Engineer: The target is glycolate utilization protein: MITIDDARRVIAAGEARANEIGVPVNIAVLDAGAHLKAFSRMDGAVLGSIDLAMGKARTAVLFQTTSEAVWEYCKPGAPAHGLELSNGGLTPFAGGISLFARDGTVIGAVGVSGGAVPQDLEIAQAAAASVA

The starting antibody Fv, numbered sequentially along each chain, is: VH: EVQLVQSGAEVKKPGESLKISCKGSGYSIYYYFIGWVRQMPGKGLEWMGIIDPYNGYTRYSPSFQGQVTISADKSITTAYLQWSSLKASDTAMYYCARAKEYNRFGLDYWGQGTLVTVSS VL: DIVMTQTPLSSPVTLGQPASISCRSSQSLLHAGIMQYLSWLQQRPGQPPRLLIYKAIFRFSGVPDRFSGSGAGTDFTLKISRVEAEDVGVYYCMQSVGRTLTFGGGTKVEIK

Predicted starting complex, target first:
């Protein structure tokens, strides 16, 4: 399970990258049960992306993968088309990343939203890299 | 476009050291790991290990633990595979490949390979 | 480690005819109830491997639609609907659900 100290490191790493590229974002850290562990709303971050940051992290942790990877199953013609309507609604686009312990178990997820989707992903990647 | 470019072929003698490189381009360093794969002459593929070039986290296949060193330089998006003392049995083709999701996606883009020949 | 077993070892095929390659894993490759972490690689003579199919069924970018993957759990199949001369090479399955990546032993596809 992700600790609060780990969650704070994840948020700090994401904020640092967001500041470096000049993009204010919302950063959510969920635990392995998809419960909110920590959250940062950077000054100037888009309010509509608060829910998206949490949704991206939730989508990632529920399927133990990335929020982007879930889209491969949801899109028209895919084996689980309509999956995005389950679980109270999923956010199946980039910016959510499951966090893993060294033994490969899922300890939580980070979700980032507030910039363009590629920027959100870059920030989420930097945040996730802080947890080995 | 994603590219992985490896250093050139090497001809070495037993006991010599060697460090070969794999430079990635066209993608974000923060998300992607680099894996190393050995292919002995006429044989199949063997996964050697993986590195996160951003933070240096490295995991080795049990078969290669202690046999090689995997390292990276994040400033130039380059991973390295290194031997302190080569053996004739190290003669093989060595590939780097890109991985994501801690390597759960598998290996998607591959380098061109580096042939290492170790002979007297 | 998860052992990957491929059959056949060699598949000589007439041009334009189908080819089918099987891969069996020693453990289920299913993850999170929906993802099958099985990939198919192609290695043409003198070339590095390239990814054809990931997550058992999805074609990687630039891969022709004559390549298709199927299967679940421990049993997987790669099909080439109409073999072309450029399809000659060795095909490997690869699992990525475990802590280590492991490969099948390879299947050589050749024109007879």
């Amino acid at each position: 399970m992700i600790t609060i100290d780990d969650a704070r490191r994840v948020i700090a790493a994401g904020e640092a990258r967001a500041n470096e590229i000049g993009v204010p974002v919302n950063i959510a850290v969920l635990d392995a049960g998809a419960h909110l562990k920590a959250f940062s709303r950077m000054d100037g971050a888009v309010l509509g992306s608060i829910d998206l940051a949490m949704g991206k992290a939730r989508t990632a942790v529920l399927f133990q993968t990335t929020s982007e990877a879930v889209w491969e199953y949801c899109k028209p013609g895919a084996p689980a088309h309509g999956l995005e309507l389950s679980n109270g609604g999923l956010t199946p686009f980039a910016g959510g990343i499951s966090l893993f312990a060294r033994d490969g178990t899922v300890i939580g997820a980070v979700g980032v939203s507030g910039g363009a989707v590629p920027q959100d992903l870059e920030i989420a990647q930097a945040a996730a890299a802080s947890v080995a | 476009e994603v590219q992985l470019v490896q250093s050139g072929a090497e001809v070495k003698k037993p006991g010599e050291s060697l460090k070969i490189s794999c430079k990635g381009s066209g993608y974000s360093i923060y998300y992607y790991f680099i894996g190393w794969v050995r292919q002995m002459p006429g044989k199949g593929l063997e996964w050697m290990g993986i590195i996160d070039p951003y933070n240096g986290y490295t995991r080795y296949s049990p078969s290669f633990q202690g046999q090689v060193t995997i390292s990276a330089d994040k400033s130039i998006t380059t991973a390295y595979l290194q031997w302190s003392s080569l053996k004739a049995s190290d003669t093989a083709m060595y590939y780097c490949a890109r991985a994501k999701e801690y390597n759960r996606f598998g290996l998607d883009y591959w380098g061109q390979g580096t042939l290492v020949t170790v002979s007297s | 480690d998860i052992v990957m077993t491929q059959t056949p070892l060699s598949s000589p095929v007439t041009l334009g005819q189908p080819a089918s390659i099987s891969c069996r894993s020693s453990q289920s490759l299913l993850h999170a109830g929906i993802m099958q972490y099985l990939s198919w690689l192609q290695q043409r003579p003198g070339q590095p491997p390239r990814l054809l199919i990931y997550k058992a069924i999805f074609r990687f970018s630039g891969v022709p639609d004559r390549f298709s993957g199927s299967g679940a759990g421990t049993d997987f199949t790669l099909k080439i609907s109409r073999v072309e001369a450029e399809d000659v090479g060795v095909y490997y399955c690869m699992q990525s659900v475990g802590r280590t990546l492991t490969f099948g032993g390879g299947t050589k596809v050749e024109i007879k």

Analyst: All structures and binding effects here, however plausible, are computed rather than measured.

Engineer: The first round swaps F to Y at light-chain position 58. Summarise the consequence for binding.

Analyst: Greatly reduced binding is predicted. In CDR-L2, F58 rests against the target's helical E72 and Y73. Tyrosine adds only a hydroxyl, but the variant cannot be placed reliably, so contacts don't explain the loss.

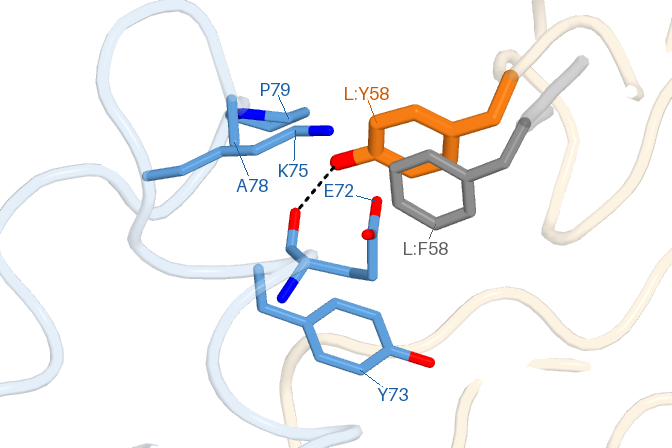
Light-chain F to Y at position 58, with the old side chain gray, the new one orange, and target residues including E72 and Y73 blue. The close-ups each come from a single predicted structure, whose polar contacts are dashed; the description keeps to bonds found in a majority of the models.

Engineer: What's the effect of E to K at heavy-chain position 101 with R to Q at light-chain position 99?

Analyst: Positive, as predicted binding goes, and this becomes the template for further swaps. In CDR-H3, E101 hydrogen-bonds to target T65, whereas K101 only grazes target A129. Neighbouring heavy-chain Y102 gains contact with target I97 and the A129 backbone. In CDR-L3, Q99 keeps arginine's bonds to the backbone of target R102 and D103. CDR-H3 may sit better, but neither swap can take sole credit.

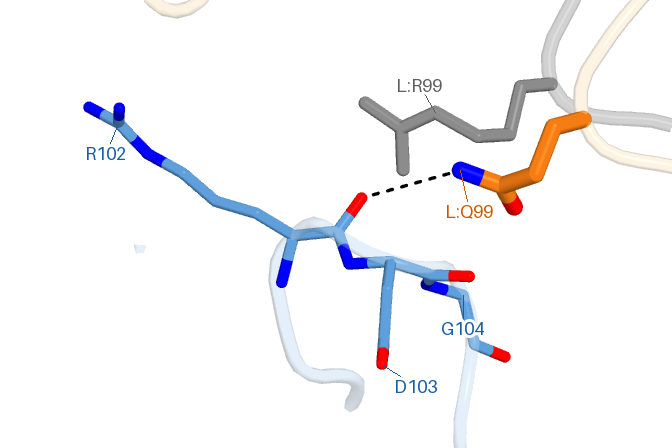
Light-chain R to Q at position 99, beside target R102, D103 and G104.

Engineer: Would K to V at light-chain position 55 tighten or loosen the grip?

Analyst: Loosen it, in the prediction. This CDR-L2 lysine forms a salt bridge with target E72. Valine touches target Y73 instead, which apparently cannot make up for the lost charge pairing.

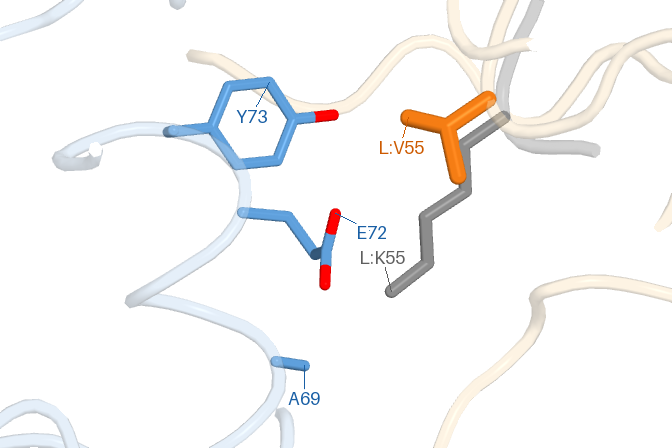
Light-chain K to V at position 55, beside target A69, E72 and Y73.

Engineer: Say whether heavy-chain Y to N at position 31 with N to D at position 103 raises binding.

Analyst: It does, as modelled, and both join the template. In CDR-H1, N31 stays against target Q125 and hydrogen-bonds to it, replacing tyrosine's bond to the target's E122 backbone. In CDR-H3, D103 turns a glancing contact into a hydrogen bond with target T65, despite the like charge of target E72 nearby. Either new bond could contribute.

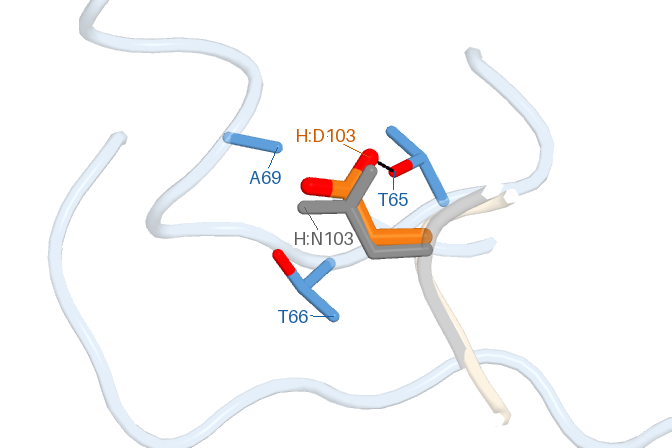
Heavy-chain N to D at position 103, beside target T65, T66 and A69.

Engineer: Sum up heavy-chain S to N at position 28 with Y to N at position 102.

Analyst: Much weaker predicted binding. Position 28 in CDR-H1 hardly reaches the target either way. Heavy-chain Y102, however, spans the target's strand residues I97 and F100 and helical A128, and asparagine keeps only I97. The bond from heavy-chain D103 to target T65 also goes. Losing the ring is the likelier cause, though it isn't isolated here.

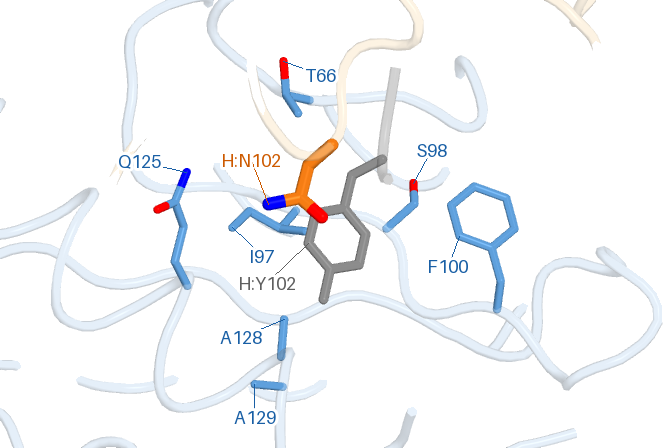
Heavy-chain Y to N at position 102, beside target I97, F100 and A128.

Engineer: Briefly, what's the effect of D to L at heavy-chain position 103?

Analyst: Strongly negative, by prediction. Leucine's side chain cannot make aspartate's hydrogen bond to target T65. That is only a chemical inference, since the modelled complex is too uncertain to show new contacts.

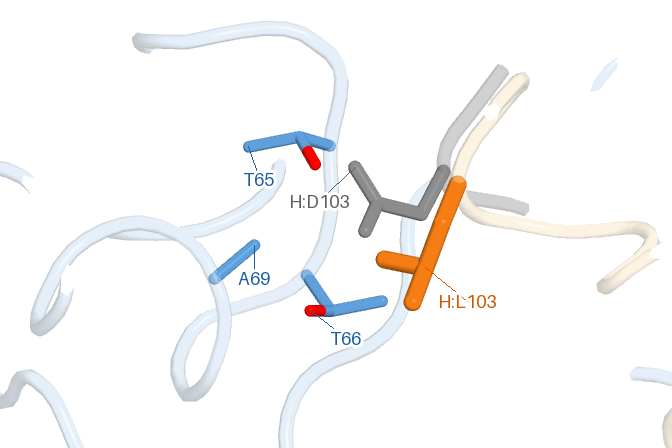
Heavy-chain D to L at position 103, beside target T65, T66 and A69.

Engineer: Would heavy-chain S to V at position 28 with Y to H at position 102 tighten or loosen the hold?

Analyst: It is expected to loosen it. Serine skims target Q125, while valine makes no lasting contact. Histidine retains target I97 but loses F100 and A128, suggesting that a smaller, more polar ring covers this hydrophobic patch poorly. The two swaps' effects aren't separated.

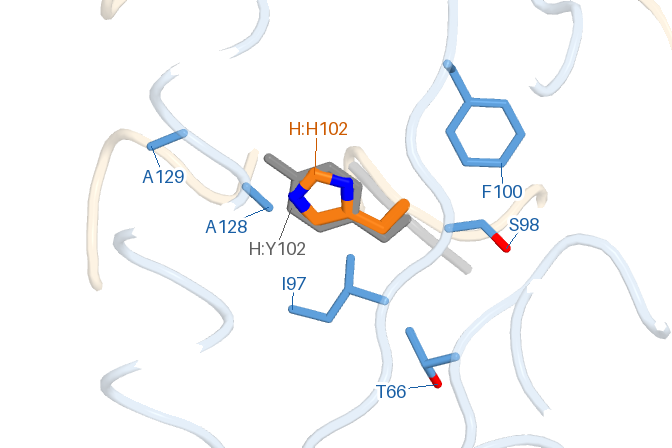
Heavy-chain Y to H at position 102, beside target I97, F100 and A128.

Engineer: Does Y to W at heavy-chain position 54 with K to F at light-chain position 55 raise binding?

Analyst: It doesn't; it lowers predicted binding sharply. In CDR-H2, tyrosine lies against target A129, which the bulkier tryptophan only brushes. Light-chain F55 meets target A69 and Y73, bonding to the latter through its backbone, but gives up the E72 salt bridge. Either change could hurt.

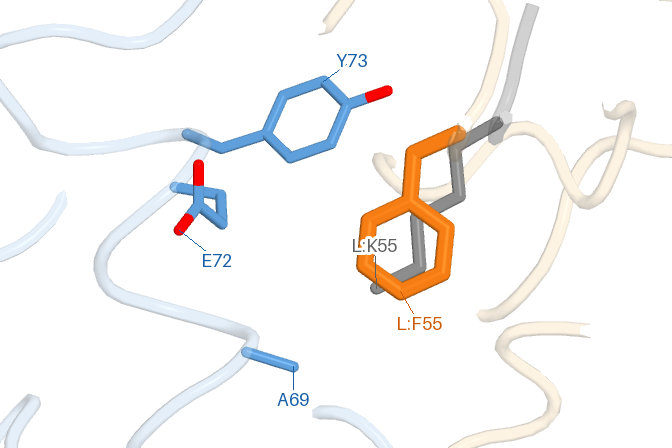
Light-chain K to F at position 55, beside target A69, E72 and Y73.

Engineer: Summarise the consequence of heavy-chain Y to H at position 57 with Y to N at position 102.

Analyst: Greatly reduced binding, as computed. In CDR-H2, Y57 leans on target R102 and bonds to its backbone, while histidine holds no stable contact. Heavy-chain N102 finds a hydrogen bond to target Q125 but again loses F100 and A128. The new bond seems a poor exchange for the aromatic contacts.

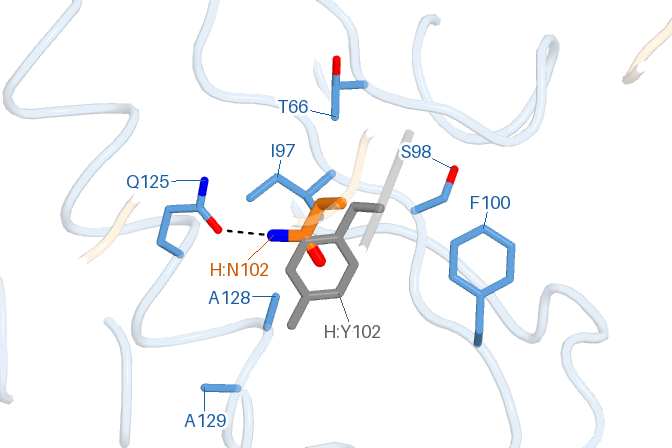
Heavy-chain Y to N at position 102, beside target I97, F100, Q125 and A128.

Engineer: What's the effect of K to P at heavy-chain position 100?

Analyst: Positive, in the prediction, so proline enters the template. Neither residue consistently touches the target. Further along CDR-H3, D103 gains contact with target A69, and R104 settles against target F100 while losing its bond to the G104 backbone. Light-chain H31 also loses a bond to target Q64. Proline restricts the backbone, so it may favor a useful loop shape.

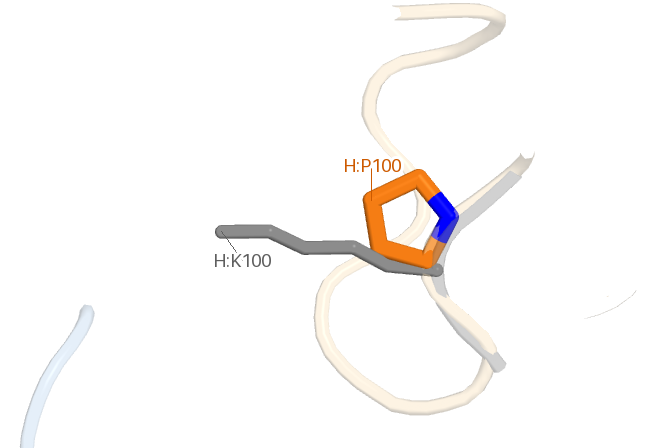
Heavy-chain K to P at position 100, with no target residue near enough to draw.

Engineer: Would N to Y at heavy-chain position 31 with Q to L at light-chain position 99 tighten or loosen the grip?

Analyst: Neither, likely: predicted binding is about level, and the template stays. Tyrosine extends contact from target Q125 to I97 and L121. Leucine lies against target D103 instead of bonding to its backbone. The changes may offset each other, or both may matter little.

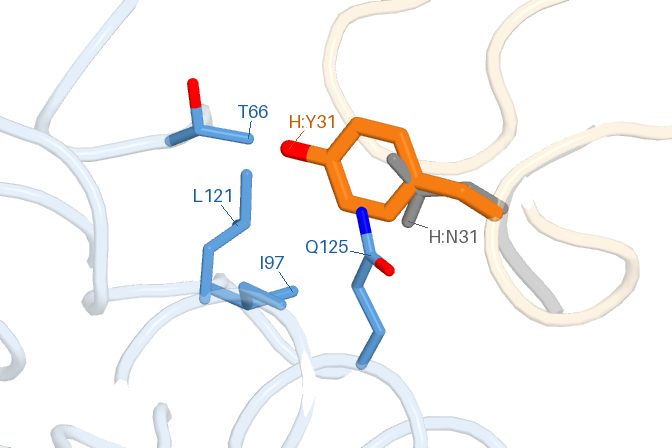
Heavy-chain N to Y at position 31, beside target I97, L121 and Q125.

Engineer: Say whether K to F at light-chain position 55, on its own, raises binding.

Analyst: It doesn't; computed binding falls steeply. Phenylalanine trades the salt bridge with target E72 for contact with Y73, and heavy-chain D103 loses target T65 and A69. As with valine, hydrophobic contact appears unable to replace the charge.

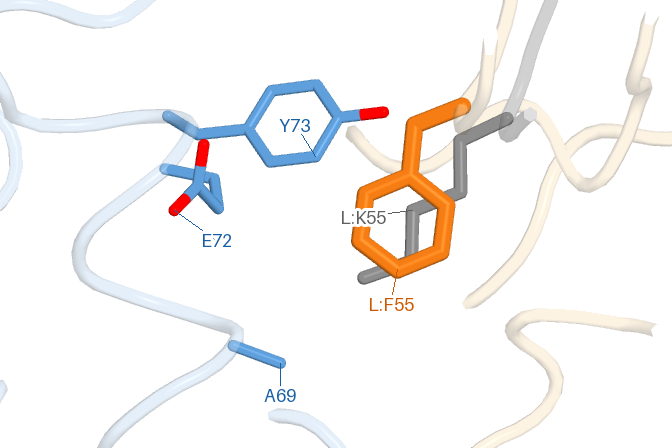
Light-chain K to F at position 55, beside target A69, E72 and Y73.

Engineer: Sum up D to A at heavy-chain position 103.

Analyst: Reduced binding is predicted. Alanine only skims target T65 and T66, losing the T65 hydrogen bond and the A69 contact. Removing the charge near target E72 apparently doesn't repay that loss.

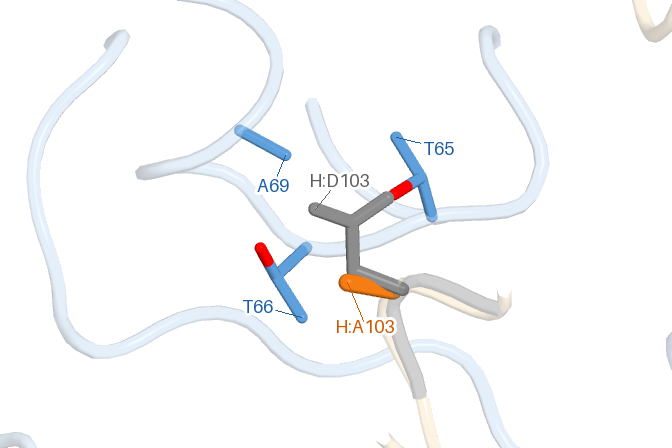
Heavy-chain D to A at position 103, beside target T65, T66 and A69.

Engineer: What's the effect of Y to T at heavy-chain position 102, in brief?

Analyst: Strongly negative, as modelled. Threonine reaches target I97 but not F100 or A128. With no accompanying swap, this isolates tyrosine's importance, probably as a broad cover for the patch.

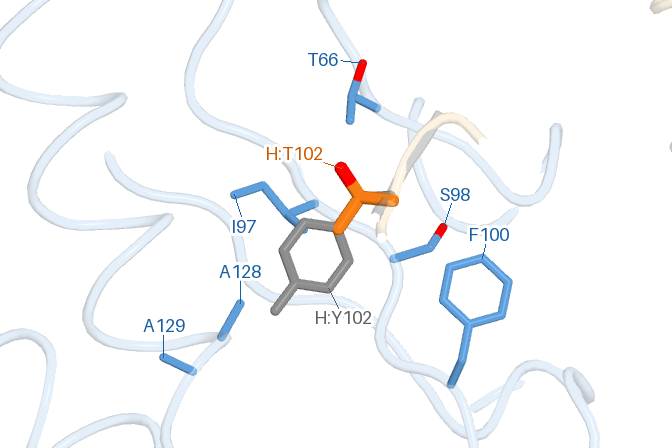
Heavy-chain Y to T at position 102, beside target I97, F100 and A128.

Engineer: Would heavy-chain Y to W at position 30 with Y to R at position 102 tighten or loosen the hold?

Analyst: Loosen it greatly, by prediction. In CDR-H1, tryptophan widens contact from target A129 to Q125 and A126. Arginine reaches target I97 and A128 but misses F100 and brings charge to a hydrophobic surface. That may explain the drop, though tryptophan could share the blame.

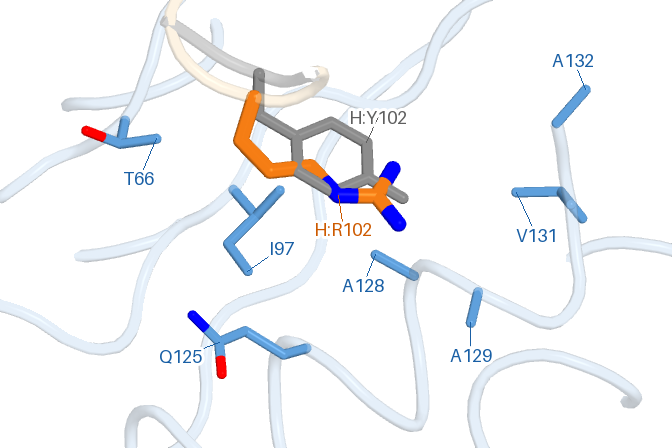
Heavy-chain Y to R at position 102, beside target I97, A128 and A129.

Engineer: Which design ranks best overall?

Analyst: The template from round ten: VH: EVQLVQSGAEVKKPGESLKISCKGSGYSIYNYFIGWVRQMPGKGLEWMGIIDPYNGYTRYSPSFQGQVTISADKSITTAYLQWSSLKASDTAMYYCARAPKYDRFGLDYWGQGTLVTVSS VL: DIVMTQTPLSSPVTLGQPASISCRSSQSLLHAGIMQYLSWLQQRPGQPPRLLIYKAIFRFSGVPDRFSGSGAGTDFTLKISRVEAEDVGVYYCMQSVGQTLTFGGGTKVEIK

It carries heavy-chain N31, P100, K101 and D103, plus light-chain Q99. Its predicted binding is far better than the start's, and its interface is modelled with confidence.

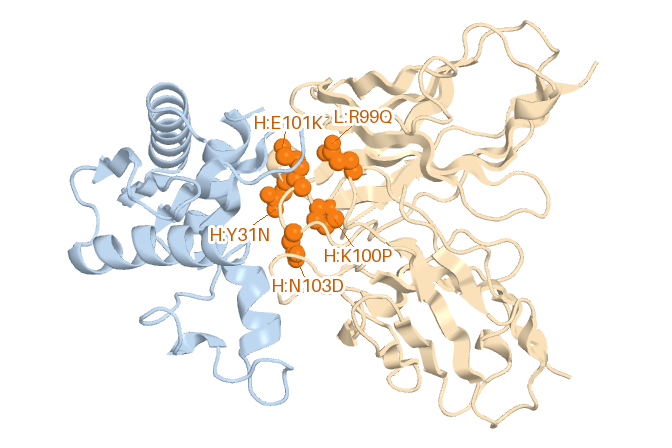
The final complex, with the target pale blue, the binder pale orange and side chains that differ from the start as orange spheres.

Engineer: What does this target want from a binder?

Analyst: The predictions favor tyrosine's large ring at heavy-chain 102 across target I97, F100 and A128; aspartate at heavy-chain 103, accepting a hydrogen bond from target T65; and a positive lysine at light-chain 55, paired with target E72. They also favor proline at heavy-chain 100, perhaps for loop shape, and phenylalanine over tyrosine at light-chain 58. Heavy-chain tyrosines 30, 54 and 57 look worth keeping, though that evidence comes from paired swaps. They disfavor smaller or charged residues at heavy-chain 102, and hydrophobic replacements at heavy-chain 103 or light-chain 55, even where new contacts appear.